A binder for the UPF0102 protein E3J30_09650, from Chloroflexota, faces a surface where aromatic and aliphatic side chains lie among charged and polar ones. Covering the nonpolar groups releases water, but covering a polar group is costly unless the binder supplies a partner for it.

Target sequence: MKTRKSRRLIALTHQKRLGEWGEAEARRYLETQAYVFIERNFRVPEGEIDLVMQDGDIVVFVEVKARTSNKFGAPEESVSKVKRQRLQRAAWAFLQEHEMLDSSWRIDVVAIEASPNRTIRRLDHYPGAFDIDLNSL

Starting binder, a 69-residue minibinder: SKEEKLKEIEKEIEIIAERLKAIRKGIHKAAKEGTEESEKRFDELAEEYNEASKIDVKLWKEYKKIKKQ

Modelled complex:
């Protein structure tokens, strides 16, 4: 059977795949809403952004929250004040790197609830509401 | 009337657009200073920007809904 180290690596791989799947599903949904893809997985020392999209003239930074449906289990951690600040700083860094400091921008949340086999049970898009508590939905 | 509602929303959109523009200028200034105080100011302004963005999104949604009628 698998070693303790192998079991931990497999668990990390599954969580990474769920995050990548959720990001891909969020991008697909937003593209159906006429958003244009710019970039994914933008990282700076200050923070990171899952997706960067464009809604007309507005640059939209997207936080994707994907999880399997387990409303009885421990909820995934809500976005902390520190994480919000890091997301905002990363958004600014993106605008600076791309010489878009005068552009209108906002931060959106896409929340995805899926079954373990990656069947979407619910996908919600919250424009301008990156601080939303998924457990209150 | 439909026209009166649209004009009222257009006025609100203009007000929030000017507020967003002013906040962006403040963020830009805070980012250039690079002090602990300017970092705190940046975070405060970024939160204000996000709150104003929620209002802007709501106004545009209502505007498009009425225009579609």
């Amino acid at each position: 059977m698998k070693t303790r180290k192998s079991r931990r690596l497999i668990a990390l791989t599954h969580q990474k795949r769920l995050g990548e799947w959720g990001e891909a599903e969020a991008r697909r949904y937003l593209e159906t809403q006429a958003y244009v893809f710019i970039e994914r997985n933008f990282r700076v020392p200050e923070g990171e952004i899952d997706l960067v999209m464009q809604d007309g003239d507005i640059v939209v930074f997207v936080e994707v929250k994907a999880r399997t449906s387990n409303k009885f289990g421990a909820p995934e951690e809500s976005v902390s004040k520190v994480k919000r600040q890091r997301l905002q700083r990363a958004a600014w860094a993106f605008l600076q790197e791309h010489e878009m400091l005068d552009s209108s921008w906002r931060i959106d949340v896409v929340a995805i609830e899926a079954s373990p086999n990656r069947t979407i049970r619910r996908l919600d898009h919250y424009p301008g509401a990156f601080d939303i508590d998924l457990n209150s939905l | 009337s439909k026209e009166e509602k649209l004009k009222e929303i257009e006025k609100e959109i203009e007000i929030i657009a000017e507020r967003l523009k002013a906040i962006r200028k403040g963020i830009h200034k805070a980012a250039k200073e690079g002090t602990e105080e300017s970092e705190k100011r940046f975070d405060e302004l970024a939160e204000e920007y996000n709150e104003a963005s929620k209002i802007d999104v709501k106004l545009w949604k209502e505007y498009k809904k009425i225009k579609k009628q």

All structures and outcomes here come from computation, and no affinity has been measured. Each round mutates the running best, initially the starting binder, which has no reliably modelled binding position.

Problem: In round 1, what does Glu39→Met/Phe42→Leu/Val57→Ala do on the binder's second helix?

Solution: It is predicted to destabilize the complex. It removes a charge and shrinks two nonpolar side chains, but neither version docks convincingly, so contacts cannot explain the result.

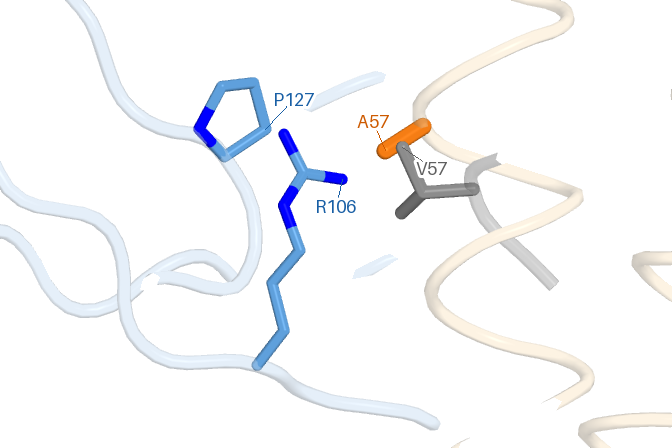
Val57→Ala near target Arg106 and Pro127, with the old side chain gray, the new one orange and target residues blue. Dashes in these pictures mark polar contacts in a single prediction; only those that persist from model to model count as bonds in the text.

Problem: Round 2 tries Glu47→Asp/Lys54→Glu on the same helix. What follows?

Solution: The predicted complex is less stable. One acid is shortened and a positive charge reversed, with no dependable placement emerging.

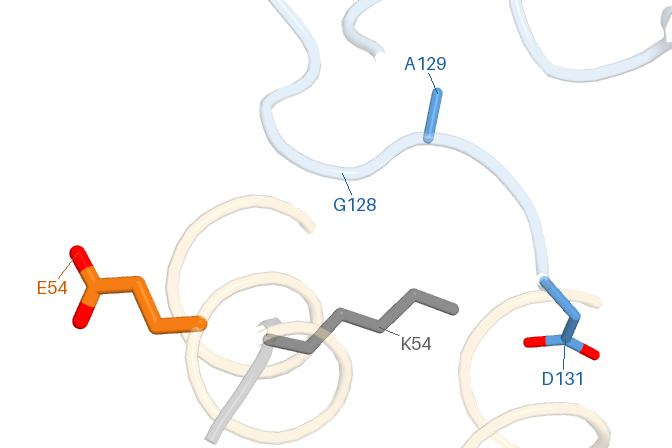
Lys54→Glu near target Gly128, Ala129 and Asp131.

Problem: How does Lys58→Leu, also on the second helix, fare in round 3?

Solution: Destabilization is predicted. Leucine offers a branched nonpolar surface in place of a charge, but no partner for it can be assigned.

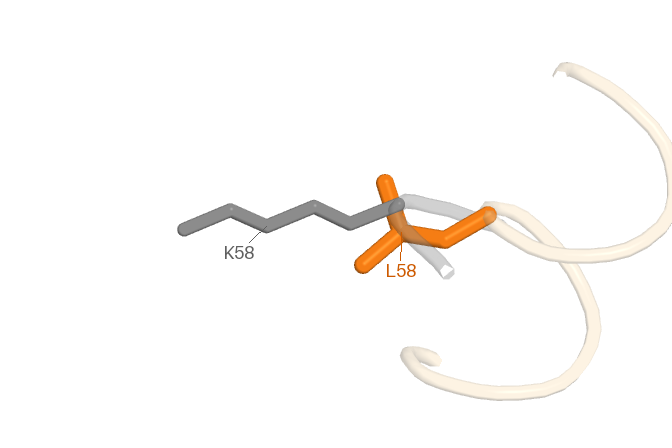
Lys58→Leu, with no target residue near enough to draw.

Problem: What comes of the second-helix pair Asn50→Ser/Glu62→Arg in round 4?

Solution: It is predicted to destabilize the complex. A smaller polar group and a reversed charge leave the docking uncertain.

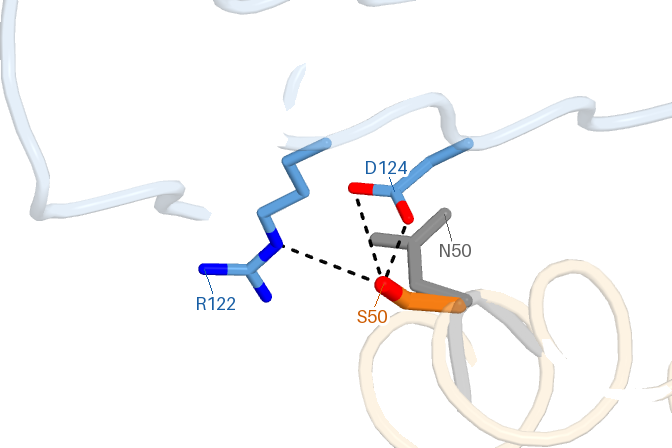
Asn50→Ser near target Arg122 and Asp124, with the old binder laid onto the new pose.

Problem: Round 5 changes both helices with Ile27→Val/Ala31→Val/Glu47→Leu. What happens?

Solution: Computed stability falls. The first helix has its nonpolar surface reshaped and the second loses an acid, without a trustworthy interface to show why.

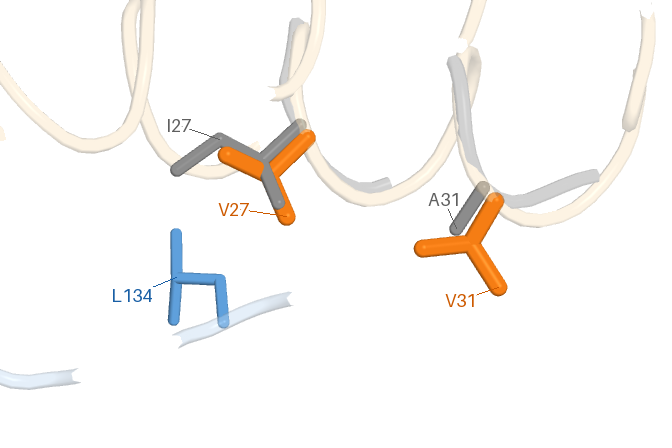
Ile27→Val/Ala31→Val near target Leu134, with the old binder laid onto the new pose.

Problem: What does Asn50→Ser do alone in round 6?

Solution: It is predicted to destabilize the complex. Trading the amide for a short hydroxyl does not settle this binder on the target.

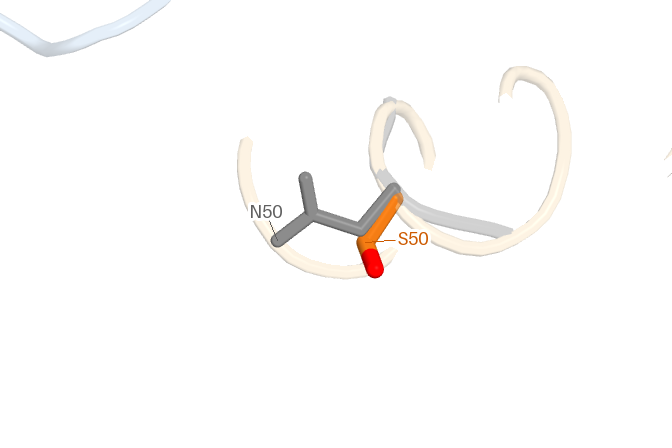
Asn50→Ser, with the old binder laid onto the new pose and no target residue near enough to draw.

Problem: In round 7, how does His28→Lys/Asn50→Thr, one mutation per helix, compare?

Solution: The model gives a less stable complex. A ring becomes a flexible cation and an amide a branched alcohol, and placement stays unresolved.

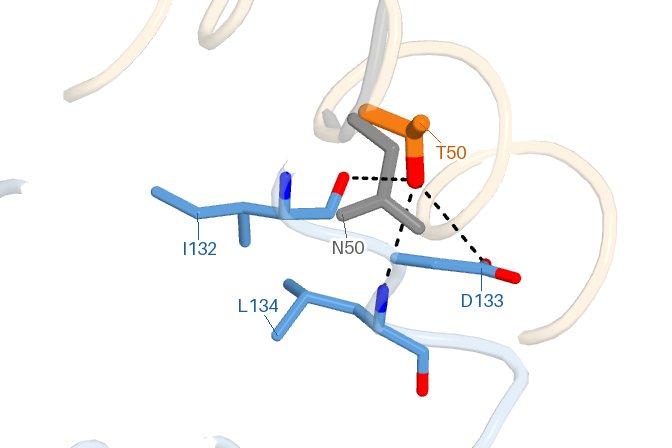
Asn50→Thr near target Ile132, Asp133 and Leu134, with the old binder laid onto the new pose.

Problem: Round 8 makes Glu47→Lys/Tyr49→Glu on the second helix. What is the effect?

Solution: The pair is predicted to be destabilizing. It reverses a charge and replaces an aromatic ring with an acid, again without interpretable contacts.

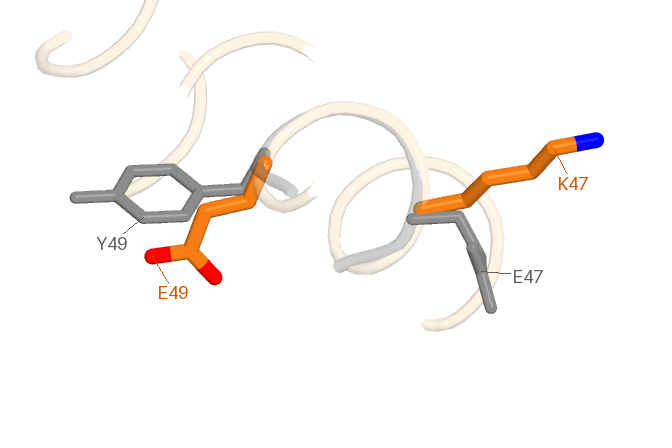
Glu47→Lys/Tyr49→Glu, with the old binder laid onto the new pose and no target residue near enough to draw.

Problem: What does Ser53→Thr, midway along the second helix, do in round 9?

Solution: It is predicted to destabilize the complex. Threonine keeps the hydroxyl and adds a methyl, but neither version docks reliably. The starting binder remains the running best.

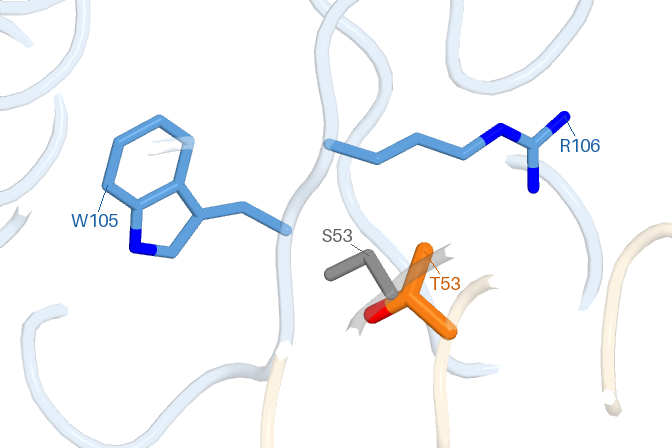
Ser53→Thr near target Trp105 and Arg106.

Problem: Round 10 tries Trp60→Lys, late in the second helix. How does it fare?

Solution: It is predicted to stabilize the complex greatly, and becomes the running best. The binder now has a credible placement, yet Lys60 only grazes target Ile58. The gain may come from removing a bulky ring that obstructed docking, since the new contact alone explains little.

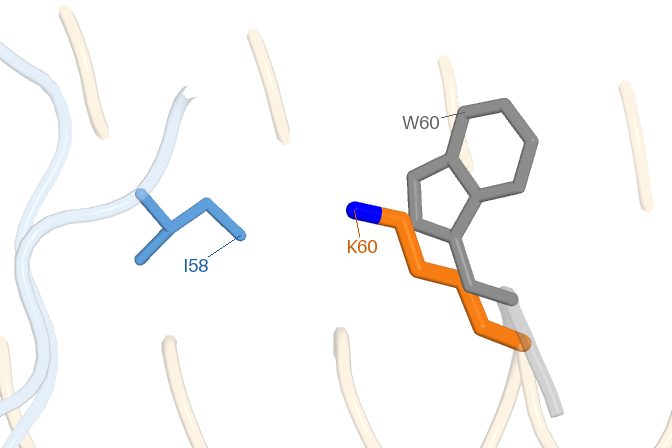
Trp60→Lys near target Ile58.

Problem: What does Asn50→Ser/Lys54→Glu do in round 11?

Solution: The pair is predicted to stabilize the complex and joins Lys60 in the running best. Ser50 keeps the asparagine's contact with target Phe130 and adds a hydrogen bond to target Gln88. Lys54 lay against the target's Gly128 and Ala129 and paired with its Asp131. Glu54 gives up that salt bridge and rests on Gly128 and Phe130.

Binder Glu51 also reaches Phe130 and escapes the like charge of Asp131, while binder Asp43 leaves target Gln85. A closer fit around Phe130 plausibly outweighs the losses, though neither mutation can take sole credit. Both appeared in poorer variants earlier, so their value seems to depend on the surrounding sequence.

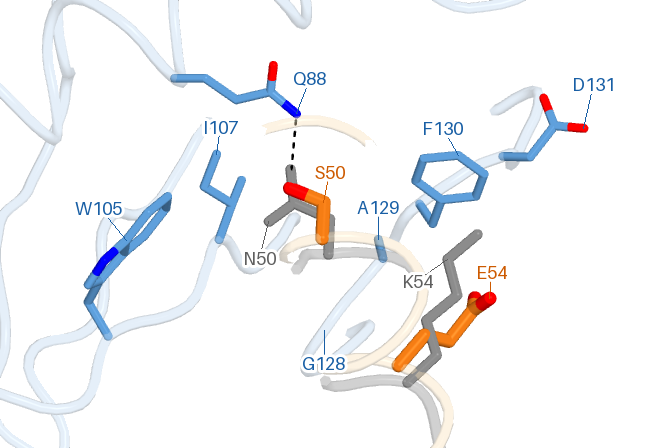
Asn50→Ser/Lys54→Glu near target Gln88, Gly128, Ala129, Phe130 and Asp131.

Problem: Round 12 changes the first helix with Arg24→His/Ile27→Glu. What results?

Solution: Strong destabilization is predicted. Arg24 touched and hydrogen-bonded to target Ser104, and Ile27 lay against target Trp92. The variant has no dependable placement. Histidine may lack the reach, and glutamate is a poor cover for an aromatic ring, but the two effects cannot be separated.

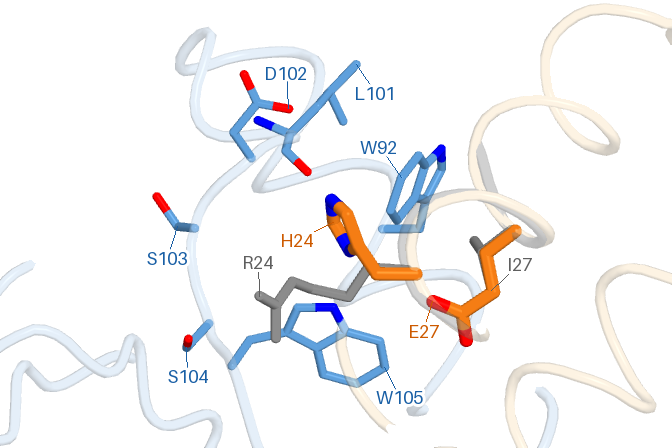
Arg24→His/Ile27→Glu near target Trp92 and Ser104, with the variant laid onto the earlier pose.

Problem: What is the effect of Glu47→His in round 13?

Solution: It is predicted to destabilize the complex sharply. Glu47 formed a salt bridge with target Arg84 and touched target Phe130, whereas histidine merely brushes target Gln88. Binder Ser50, Glu51 and Glu54 all lose Phe130 too, suggesting that the charge pair anchors this stretch of helix.

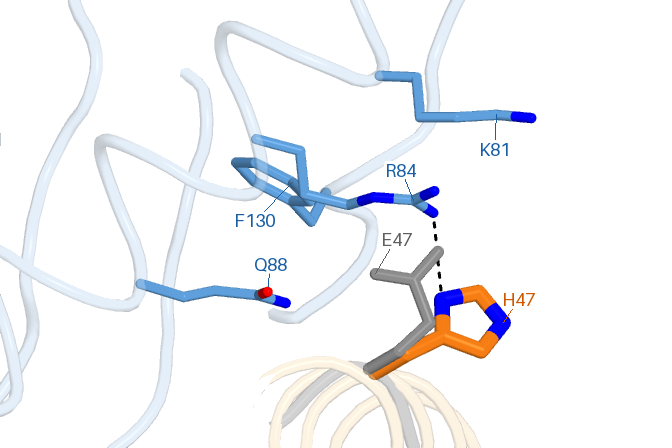
Glu47→His near target Arg84, Gln88 and Phe130.

Problem: How does His28→Arg/Phe42→Met perform in round 14?

Solution: Predicted stability drops steeply. His28 contacted target Trp92 and Leu101, while Phe42, from the other helix, contacted target Arg89 and Trp92. With both rings replaced by flexible chains, docking becomes uncertain. Flat, rigid surfaces may suit Trp92 better, although either mutation could be responsible.

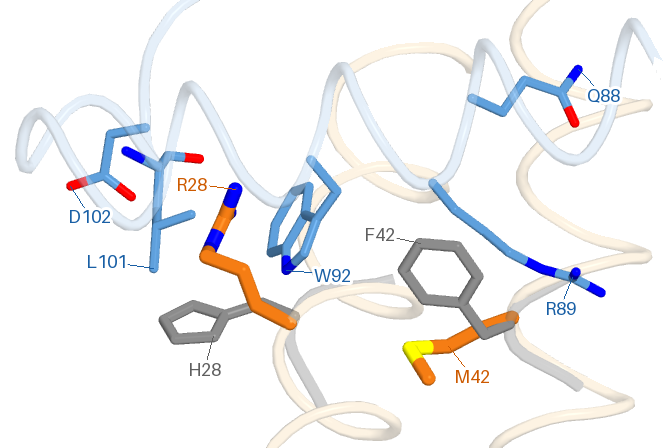
His28→Arg/Phe42→Met near target Arg89, Trp92 and Leu101, with the variant laid onto the earlier pose.

Problem: Round 15 makes Ser50→Asp. What follows?

Solution: A large destabilization is predicted. Serine hydrogen-bonded to target Gln88 and touched target Phe130, while the aspartate variant finds no reliable position. The similarly sized asparagine was accommodated here, so the likely cost is burying a charge.

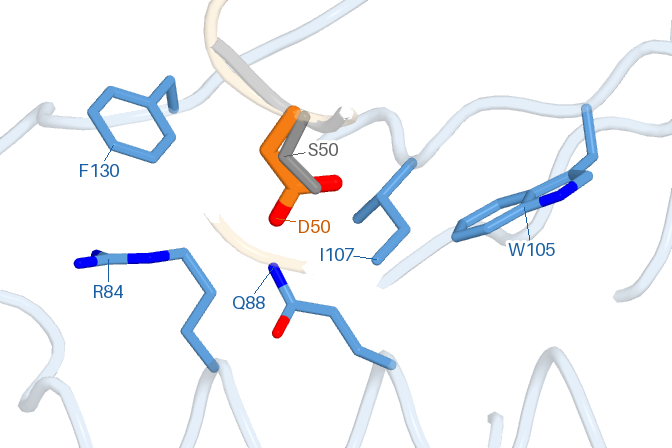
Ser50→Asp near target Gln88, Trp105 and Phe130, with the variant laid onto the earlier pose.

Problem: What does Glu12→Lys/Ala46→Leu/Lys61→Glu do in round 16?

Solution: It is predicted to stabilize the complex, and all three mutations enter the running best. On the second helix, Ala46 touched target Gln88 and made a backbone hydrogen bond to it. Leu46 lacks that bond but spans the target's Gln88, Arg89 and Trp92, plausibly filling spare room. Position 61 had no steady partner and now forms a salt bridge with target Arg106, despite the like charge of target Asp55 nearby. On the first helix, position 12 goes from no steady contact to skimming target Leu134 and Leu137.

The binder also shifts. Its Arg24 stops resting on target Ser104, touches and hydrogen-bonds to the backbone of target Leu101, and pairs with target Asp102. Binder His28 loses Leu101, and binder Ala31 loses Trp92. The gain cannot be assigned to one mutation.

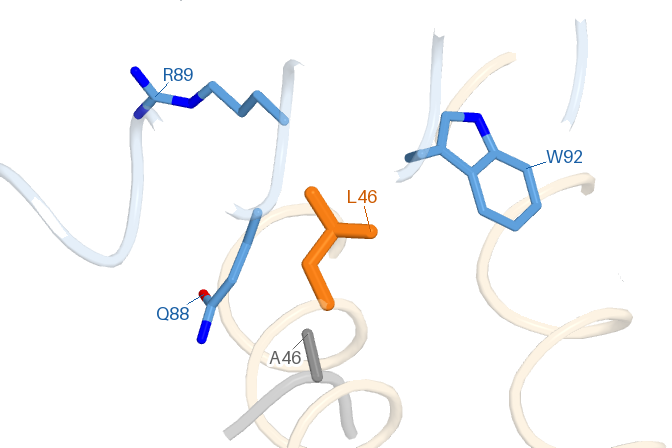
Ala46→Leu near target Gln88, Arg89 and Trp92.

Problem: In round 17, what comes of Glu47→Asp/Tyr49→Asn?

Solution: The pair is predicted to destabilize the complex severely. Asp47 keeps the glutamate's contacts with target Arg84, Gln88 and Phe130. Tyr49 lay against target Trp92 and Trp105 and hydrogen-bonded to the backbone of target Leu101, but Asn49 retains only Trp105. The binder also loses Arg24's salt bridge to Asp102, Glu54's contact with Ile132 and Lys60's hydrogen bond to Ser104. Losing the tyrosine is the likelier cause, though the shorter acid may contribute.

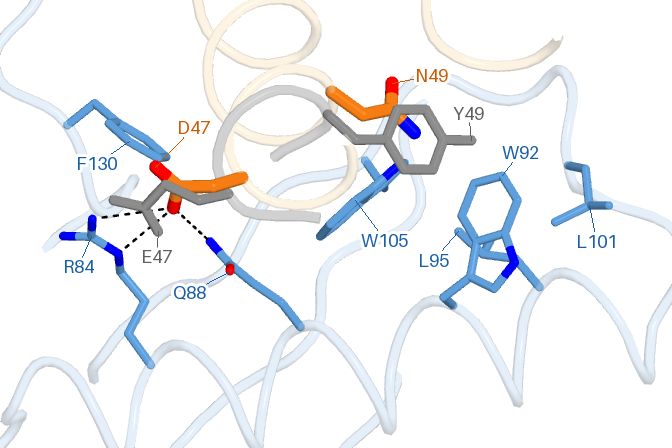
Glu47→Asp/Tyr49→Asn near target Arg84, Gln88, Trp92, Leu101, Trp105 and Phe130.

The best design overall is that of round 16, carrying Glu12→Lys/Ala46→Leu/Asn50→Ser/Lys54→Glu/Trp60→Lys/Lys61→Glu. Its interface is modelled with confidence, and its complex is predicted to be far more stable than that of the starting binder.

Final sequence: SKEEKLKEIEKKIEIIAERLKAIRKGIHKAAKEGTEESEKRFDELLEEYSEASEIDVKLKEEYKKIKKQ

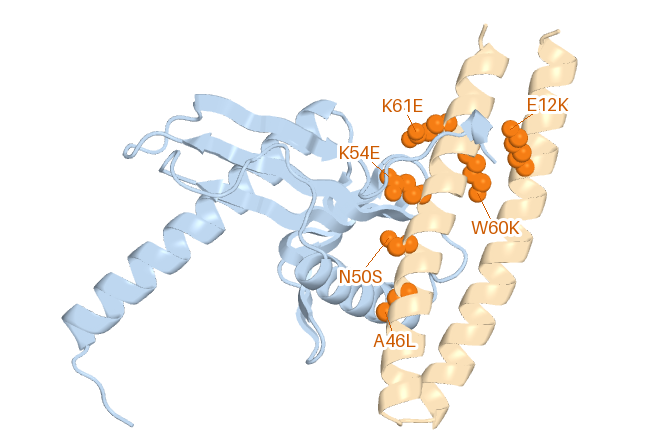
The final complex, with the target pale blue, the binder pale orange and side chains that differ from the start as orange spheres.

The predictions favor a binder that surrounds target Trp92 with nonpolar and aromatic side chains, here Ile27, His28, Phe42, Leu46 and Tyr49, the last also reaching target Trp105. Beside target Phe130, they favor a small neutral residue at binder position 50 and a glutamate at 54, which in the final model hydrogen-bonds to the backbone of target Ala129 and Phe130. Complementary charges border this core, with binder Glu47 meeting target Arg84, Asp43 meeting Arg89, Glu61 meeting Arg106 and Arg24 meeting Asp102. Binder Ile55 and Leu59, never varied, help cover target Ile132, Leu134 and Leu137.

The predictions disfavor tryptophan at binder position 60, where lysine fits, as well as aspartate at 50 and histidine in place of the acid at 47. They also argue against stripping away the rings and nonpolar groups around target Trp92, although those mutations were tested only in combination.